Side-chain swaps in a minibinder against a Hallella tetratricopeptide repeat protein

A tyrosine marks one end of the binding site on this tetratricopeptide repeat protein from Hallella, offering both a broad ring and a hydrogen-bonding group. Beyond it runs a helical surface of leucines and further tyrosines, bordered by polar and charged residues. The binder is an 83-residue helical miniprotein. Every structure and outcome described here is computed, and none comes from measurement.

Target sequence: MTTSTNHGASASNAAHAYEPDLARSYNNLANLYRDTQRFTESEKMYKAALEIRKRLAEANPQAYEPVLADSYCNLAILYYDTQRFNESEDMYNAALAIRERLGIEQPR

Starting binder sequence: SFKKAREKFLEALSRLKIIPPNDKFRKMLDDFDDEIKKASKKEFAEIFSAYAQKLFENFPENSPEVKEALIEFQEALIEILES

Structure prediction before any mutation:
């Protein structure tokens, strides 16, 4: 399917100028949905931000691993607040793994 | 299409402007409105990038009315950026 709604493909390398902003917009919307107890919509938006940030971090880890870790933390919080503790733990551990790498390289 | 998404976005933006915010927030929305109304599709993402951080850092308060307007605004914006 050439039109498989390649959401990531349409936001490919050629369109990187706005992808960080798009991920931030997804994250902001997810926060708003969580604050208004729309947890299913919140999860969907956090995951959309996470997927964009995964691609950005693959291309430029130094620039985007910090926001990628933030996205994992946001999902961990959501999963914890909705009593999905195994999923919360998985997301928390993913964020910790990134932050341990960044802590070795991050200046004060 | 971009044209329909843009109309939805401008409607959401105008709703934010009628919520009684502080003067600094209102001026920021007016400046954004002036620039975005003239924007081509190519310019839209650039103008959004210039204002996005400021808009989300300067929300006047977290009332339910403001949150609903911000949700509509964000949904419309994402639709445009994906179009």
């Amino acid at each position: 399917m050439t039109t498989s709604t390649n959401h990531g493909a349409s936001a490919s390398n050629a369109a990187h100028a706005y992808e960080p902003d798009l991920a931030r917009s997804y994250n902001n919307l997810a926060n708003l949905y969580r604050d208004t107890q729309r947890f299913t919509e919140s999860e969907k938006m956090y995951k959309a931000a996470l997927e964009i940030r995964k691609r950005l971090a693959e291309a430029n880890p130094q620039a985007y691993e910090p926001v990628l870790a933030d996205s994992y933390c946001n999902l961990a919080i959501l999963y914890y607040d909705t009593q999905r503790f195994n999923e919360s733990e998985d997301m928390y551990n993913a964020a910790l793994a990134i932050r341990e790498r960044l802590g070795i390289e991050q200046p004060r | 299409s971009f044209k329909k998404a843009r109309e939805k976005f401008l409607e959401a933006l105008s709703r934010l402007k009628i919520i009684p915010p502080n003067d600094k927030f209102r001026k920021m929305l007016d400046d954004f409105d002036d620039e975005i109304k003239k924007a081509s599709k190519k310019e839209f993402a650039e103008i959004f990038s210039a204002y996005a951080q400021k808009l989300f850092e300067n929300f006047p308060e977290n009332s339910p009315e403001v949150k609903e307007a911000l949700i509509e605004f964000q949904e419309a914006l994402i639709e445009i950026l994906e179009s």

The starting binder meets the target with helices 3 and 4. On helix 3, A45 lies against target Y18, while F48 and S49 meet target D21. Helix 4, from K67 to E82, follows the target's L32, L29 and L22 and the tyrosines beside them. Each step makes one swap in the incumbent, the best design so far, and is judged against it.

The first step is Q74R, on binder helix 4, where the glutamine rests against target L29. Predicted affinity is lower, and the starting design remains the incumbent. The variant cannot be placed on the target with confidence, so its contacts are unknown. A long, charged side chain is plausibly a poor neighbour for a leucine.

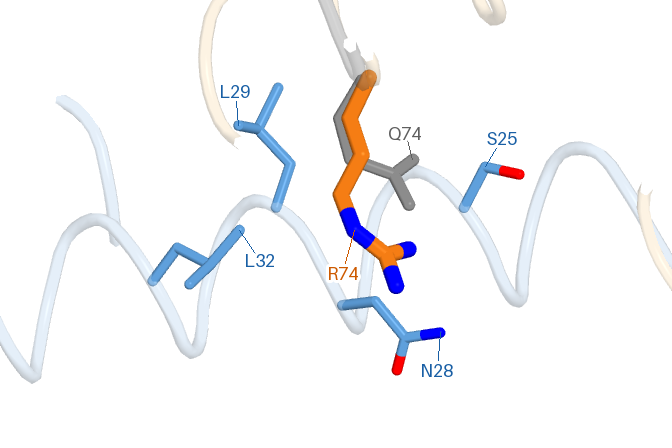
Q74R near target S25, N28, L29 and L32, with the old side chain in gray, the new one in orange and target residues in blue. Only one of the repeated predictions is pictured each time, with dashes for its possible hydrogen bonds; the text follows the consensus of the predictions, so the two can differ.

I71T alters a helix 4 isoleucine that nestles among target L29, L32 and Y33. The variant is predicted to bind far worse and is dropped. No reliable pose emerges, but threonine is smaller and more polar than isoleucine, so it probably leaves this hydrophobic patch poorly covered.

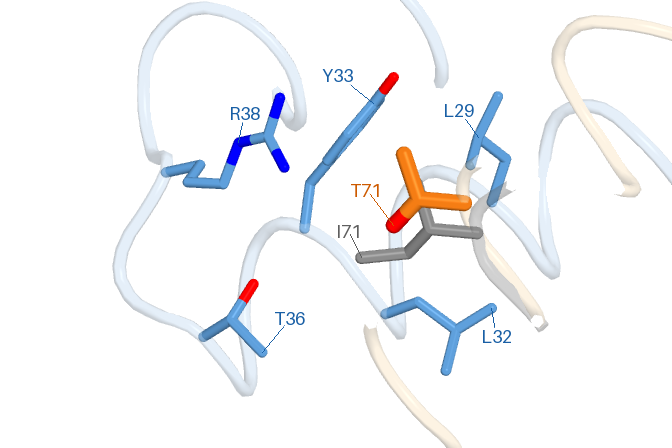
I71T laid onto the earlier design's pose, with target L29, L32, Y33, T36 and R38.

E68K reverses the charge of a helix 4 glutamate that only grazes target R38. Predicted binding is essentially unchanged, and the incumbent keeps E68. The lysine finds no lasting partner, while binder F56 comes against target R24 elsewhere. Any attraction between the glutamate and R38 apparently contributes little.

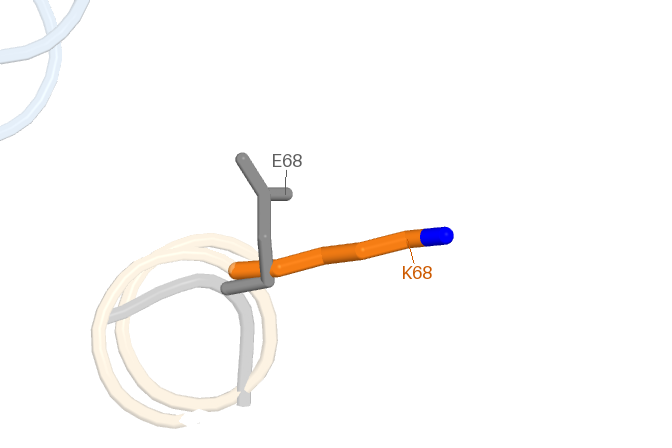
E68K with the old binder laid onto the new pose and no target residue near enough to draw.

I78W places a tryptophan on helix 4, where isoleucine sits among target L22, S25, Y26 and L29. This swap is predicted to impair binding severely, and I78 stays. The variant has no dependable bound arrangement. The likely difficulty is bulk, since a rigid double ring in such enclosed surroundings could hold the two proteins apart.

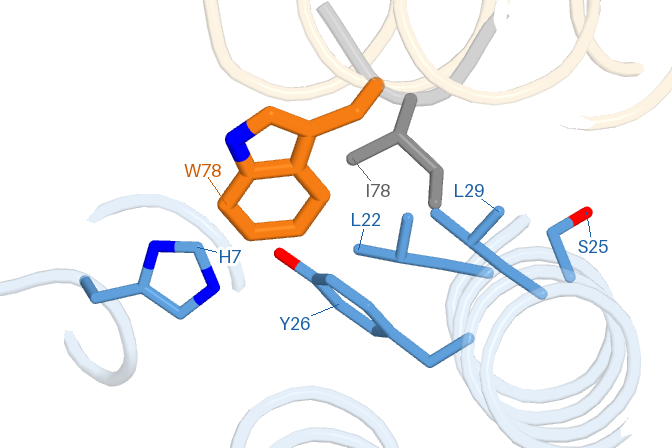
I78W superimposed on the earlier pose, with target H7, L22, S25, Y26 and L29.

I78V shortens the same isoleucine, the neighbour of target L22, S25, Y26 and L29, by one carbon. Predicted affinity is about the same, so the incumbent stands. Valine still meets S25 and Y26 but no longer reaches the leucines, and binder I71 also loses touch with L29. A branched hydrophobic side chain of nearly the same size seems to fill the space adequately.

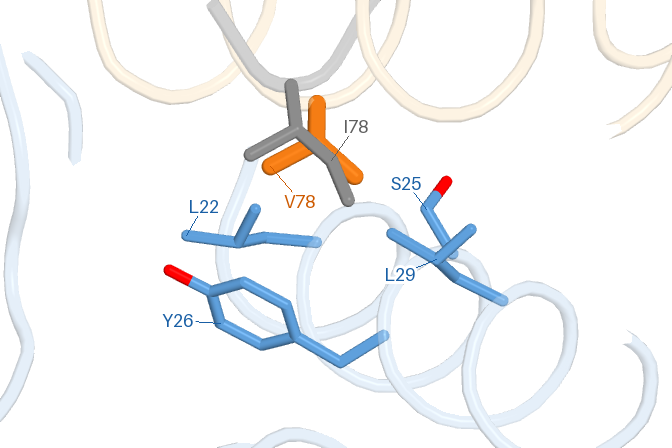
I78V among target L22, S25, Y26 and L29.

Near the end of helix 4, E82Y replaces a glutamate that hydrogen-bonds to target Y26. The result is a poorer predicted binder and is set aside. The tyrosine lies against target L22 and Y26 without that bond. Binder A52 gains contact with target D21, and binder F56 with R24 and S25, but I78 draws away from target S25 and L29. Accommodating the ring may shift the binder at a cost that the new contacts do not repay.

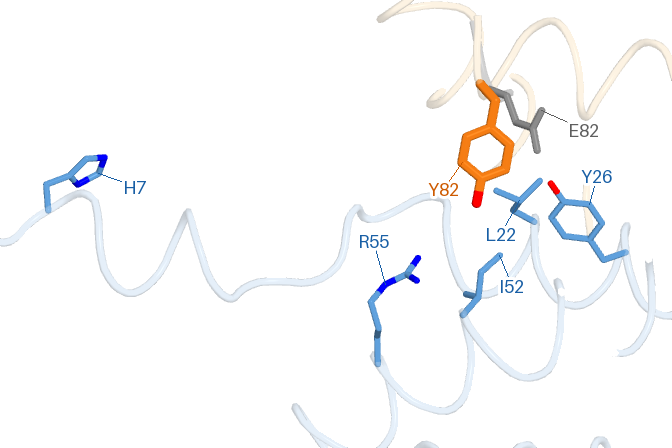
E82Y with target H7, L22, Y26, I52 and R55.

E82L exchanges that glutamate, still bonded to target Y26 in the incumbent, for leucine. Predicted binding is improved, and this variant becomes the incumbent. L82 settles against target L22, and a hydrogen bond involving the backbone appears between binder K41 and target Y18. The bond to Y26 thus looks dispensable, and leucine may supply hydrophobic contact without the displacement seen with the larger tyrosine.

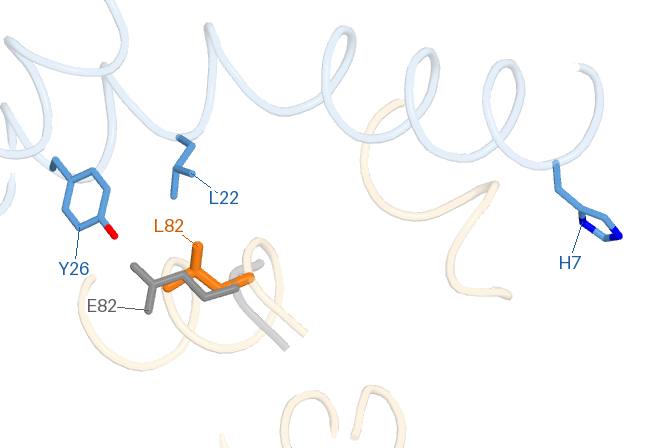
E82L beside target H7, L22 and Y26.

On helix 3, K42E changes a lysine that just brushes target Y18. Predicted binding is reduced, so K42 is retained. The glutamate makes no persistent contact, and the bond between neighbouring K41 and target Y18 disappears. The charge reversal may unsettle this end of the helix, or be unwelcome near an acidic stretch of the target.

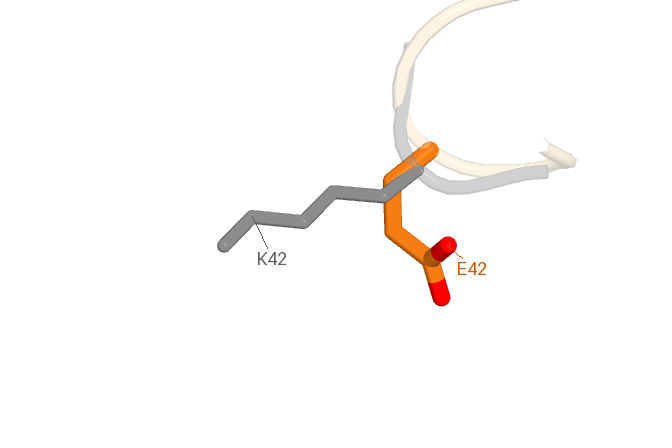
K42E with the old binder overlaid on the new pose and no target residue within drawing range.

L70G removes a helix 4 side chain that leans on target L32. The variant is predicted to bind worse and is not kept. Glycine scarcely reaches L32, and the bond from binder K41 to target Y18 is again absent. Both the lost hydrophobic surface and glycine's tendency to loosen helices could contribute.

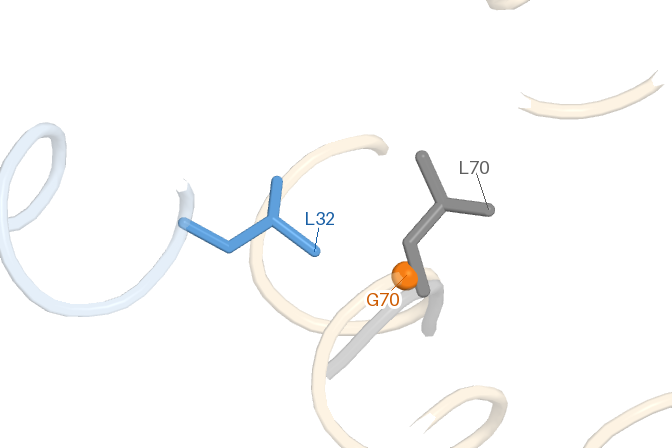
L70G next to target L32.

K41E alters the helix 3 lysine that shares the backbone hydrogen bond with target Y18. Predicted affinity is lower, and the lysine stays. E41 has no stable contact with the target, although binder S49 now presses on target D21 and binder F56 on target L32. A backbone bond need not depend on the side chain, so the effect may be indirect. As at position 42, added negative charge is a possible cause.

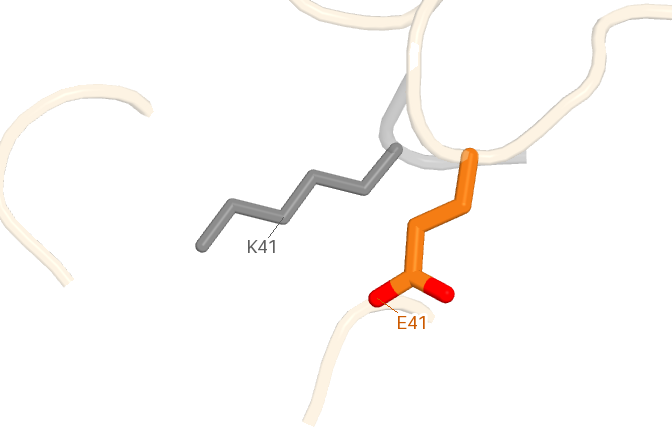
K41E with the old binder placed on the new pose and no target residue close enough to show.

I78A leaves only a methyl group where isoleucine contacts target L22, S25, Y26 and L29. This is a far poorer predicted binder, and the incumbent is unchanged. No trustworthy pose is found. Together with the valine and tryptophan results, this suggests a size window at position 78, with alanine too small to fill the space and tryptophan too large to enter it.

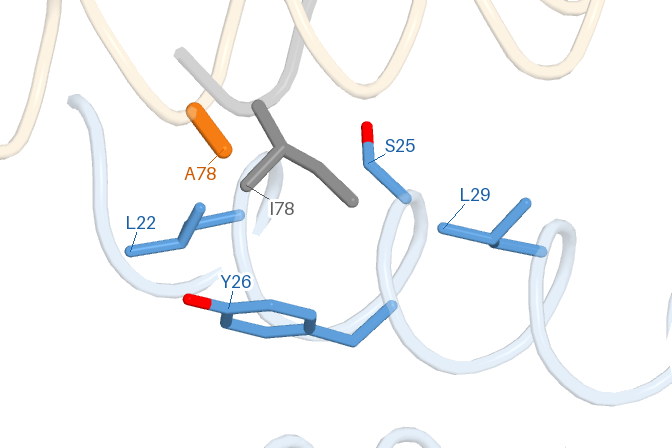
I78A laid onto the earlier pose, with target L22, S25, Y26 and L29.

Q74L returns to the helix 4 glutamine that lies against target L29. Predicted affinity is higher, and the new incumbent carries Q74L along with E82L. Leucine touches target N28 as well as L29. On helix 3, A52 gains contact with target D21 and F56 with target R24 and S25. An uncharged, nonpolar side chain probably suits L29 better than glutamine or arginine does. The bond between binder K41 and target Y18 is lost here too, so it appears not to be essential.

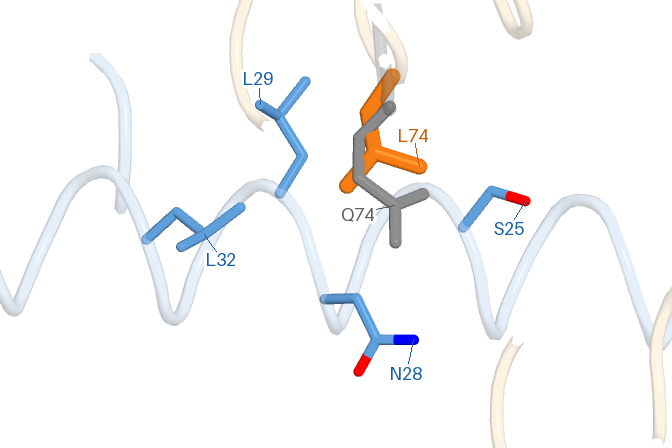
Q74L with target S25, N28, L29 and L32.

E57Q neutralizes a helix 3 glutamate in glancing contact with target R24. The swap is predicted to impair binding and is discarded. Glutamine holds no steady contact, and binder L81 loses its backbone hydrogen bond with target Y18. Opposite charges attract even without close packing, which may be how the glutamate helps from the rim of the interface.

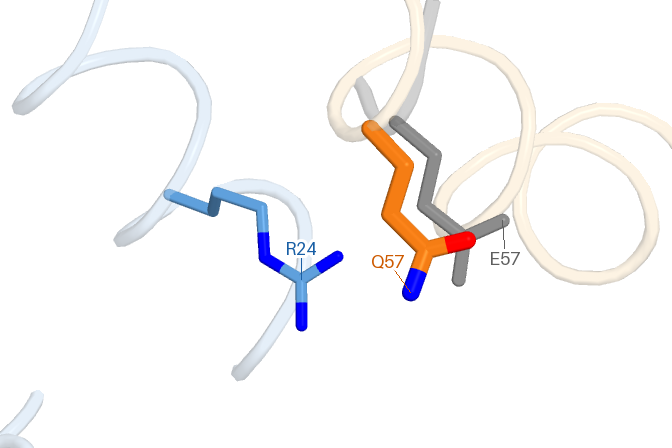
E57Q near target R24.

F56L replaces the helix 3 phenylalanine that spreads across target R24, S25 and N28. Predicted binding is sharply reduced, and F56 remains. Leucine reaches only N28. The broad, flat ring probably covers this polar surface, including the long arginine side chain, in a way that a smaller aliphatic group cannot.

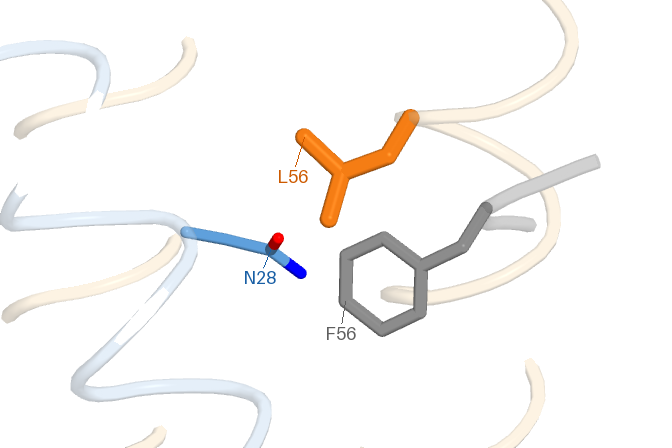
F56L beside target N28, with the old binder laid onto the new pose.

L81Y changes a helix 4 leucine that fits against target Y18 and L22 and shares a backbone hydrogen bond with Y18. Predicted affinity is much lower, so the leucine is kept. The variant's placement is too uncertain for its contacts to be read. A longer, rigid ring may crowd Y18 and L22, disturbing both the packing and the bond.

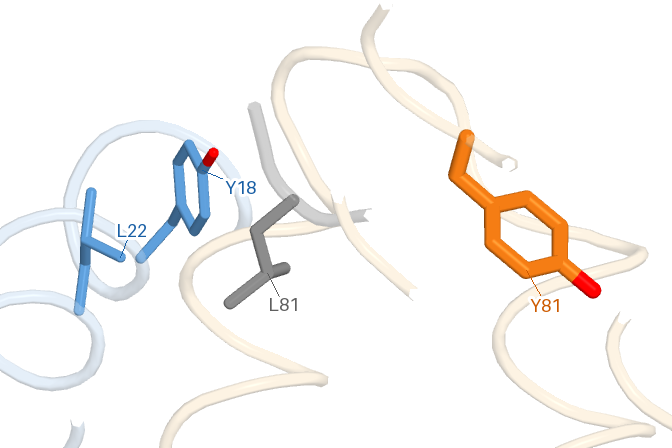
L81Y superimposed on the earlier pose, with target Y18 and L22.

M28I lies on binder helix 2, where the methionine has no sustained contact with the target. The variant is predicted to bind better and becomes the incumbent, adding M28I to Q74L and E82L. Isoleucine does not engage the target either, so the contacts do not explain the gain. An effect on the binder's own packing is one possibility.

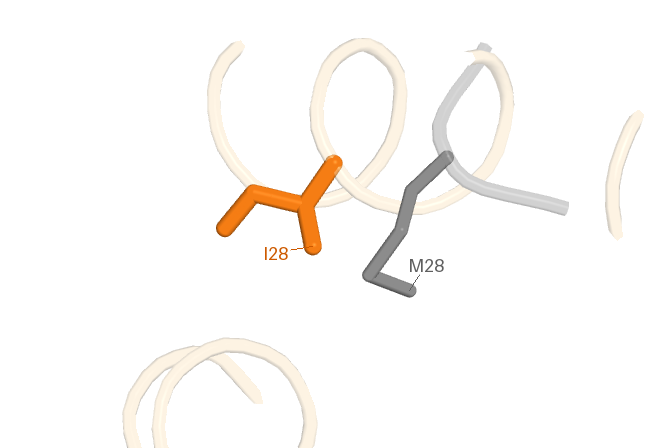
M28I, with no target residue near enough to be drawn.

S49I substitutes isoleucine for the helix 3 serine that hydrogen-bonds to target D21. Predicted binding is greatly reduced, and the serine stays. Isoleucine touches target Y18 and D21, but its side chain cannot form the bond. Binder F48 and A52 lose contact with D21, and binder F56 with target R24. The bulkier group probably deprives the aspartate of a polar partner while pushing helix 3 away.

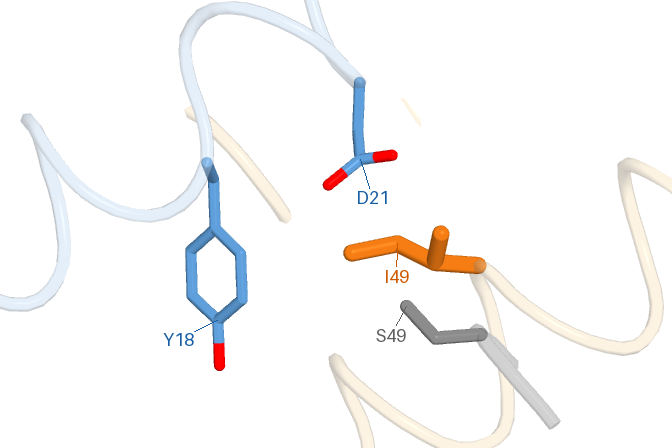
S49I with target Y18 and D21, the old binder overlaid on the new pose.

L74F puts a ring in place of the helix 4 leucine that meets target N28 and L29. This makes a poorer predicted binder, and L74 is retained. Phenylalanine keeps the contact with L29 but gives up N28. Hydrophobic character alone seems insufficient here, and leucine's branched shape probably matches the surface better.

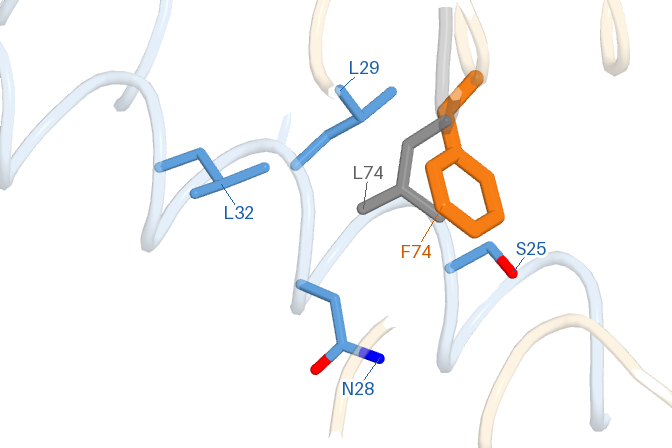
L74F near target S25, N28, L29 and L32.

A52D introduces a negative charge on helix 3, where alanine sits against target D21. The variant is predicted to bind worse, leaving the incumbent in place. The aspartate contacts target R24 instead and forms a salt bridge with it, while binder I78 regains target L29. Repulsion from D21, or the cost of stripping water from a carboxylate, may outweigh the new pairing.

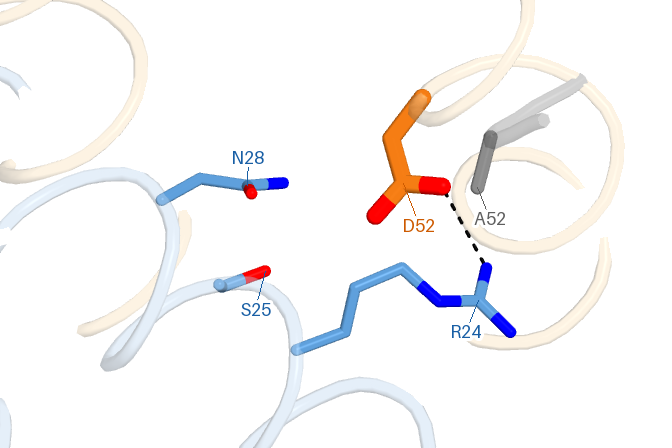
A52D with target R24, S25 and N28, the old binder laid onto the new pose.

The best design overall carries M28I, Q74L and E82L. It is predicted to bind far better than the starting design, and its interface is modelled with confidence.

Final binder sequence: SFKKAREKFLEALSRLKIIPPNDKFRKILDDFDDEIKKASKKEFAEIFSAYAQKLFENFPENSPEVKEALIEFLEALIEILLS

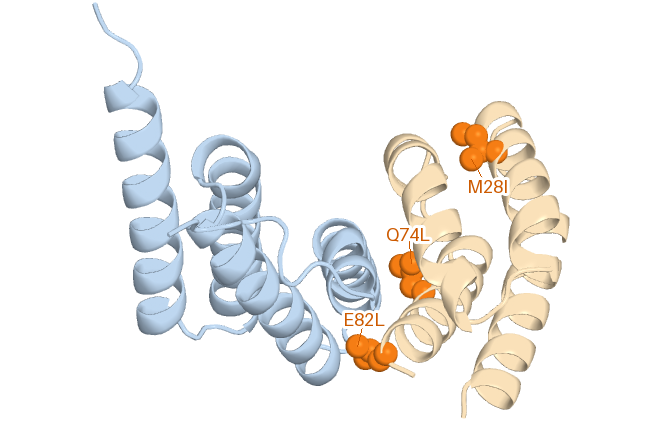
The whole final complex, with the target in pale blue, the binder in pale orange and the side chains that differ from the start as orange spheres.

For this target, the predictions favor a row of medium-sized aliphatic side chains on binder helix 4, laid along target L22, L29 and L32. These are isoleucine at 71, leucine at 74, isoleucine or valine at 78, and leucine at 81, which also has a backbone hydrogen bond with target Y18. Beside them, binder K67 rests on target L32 and binder E75 hydrogen-bonds to target Y33. Leucine is also the best of the residues tried at 70 and 82, as is isoleucine at 28, although none of these is among the final design's main contacts.

On helix 3, the predictions favor small residues around target Y18 and D21, namely A45, A52 and a hydrogen-bonding serine at 49, with F48 alongside. They also favor an aromatic ring at 56 to span target R24, S25 and N28, and keeping the charges of binder K41, K42 and E57. The swaps to avoid, by the same predictions, are aromatic rings at 74, 78, 81 or 82, marked losses of hydrophobic bulk at 70, 71 or 78, a bulky nonpolar group at 49, arginine at 74, and aspartate at 52, even though it makes a salt bridge.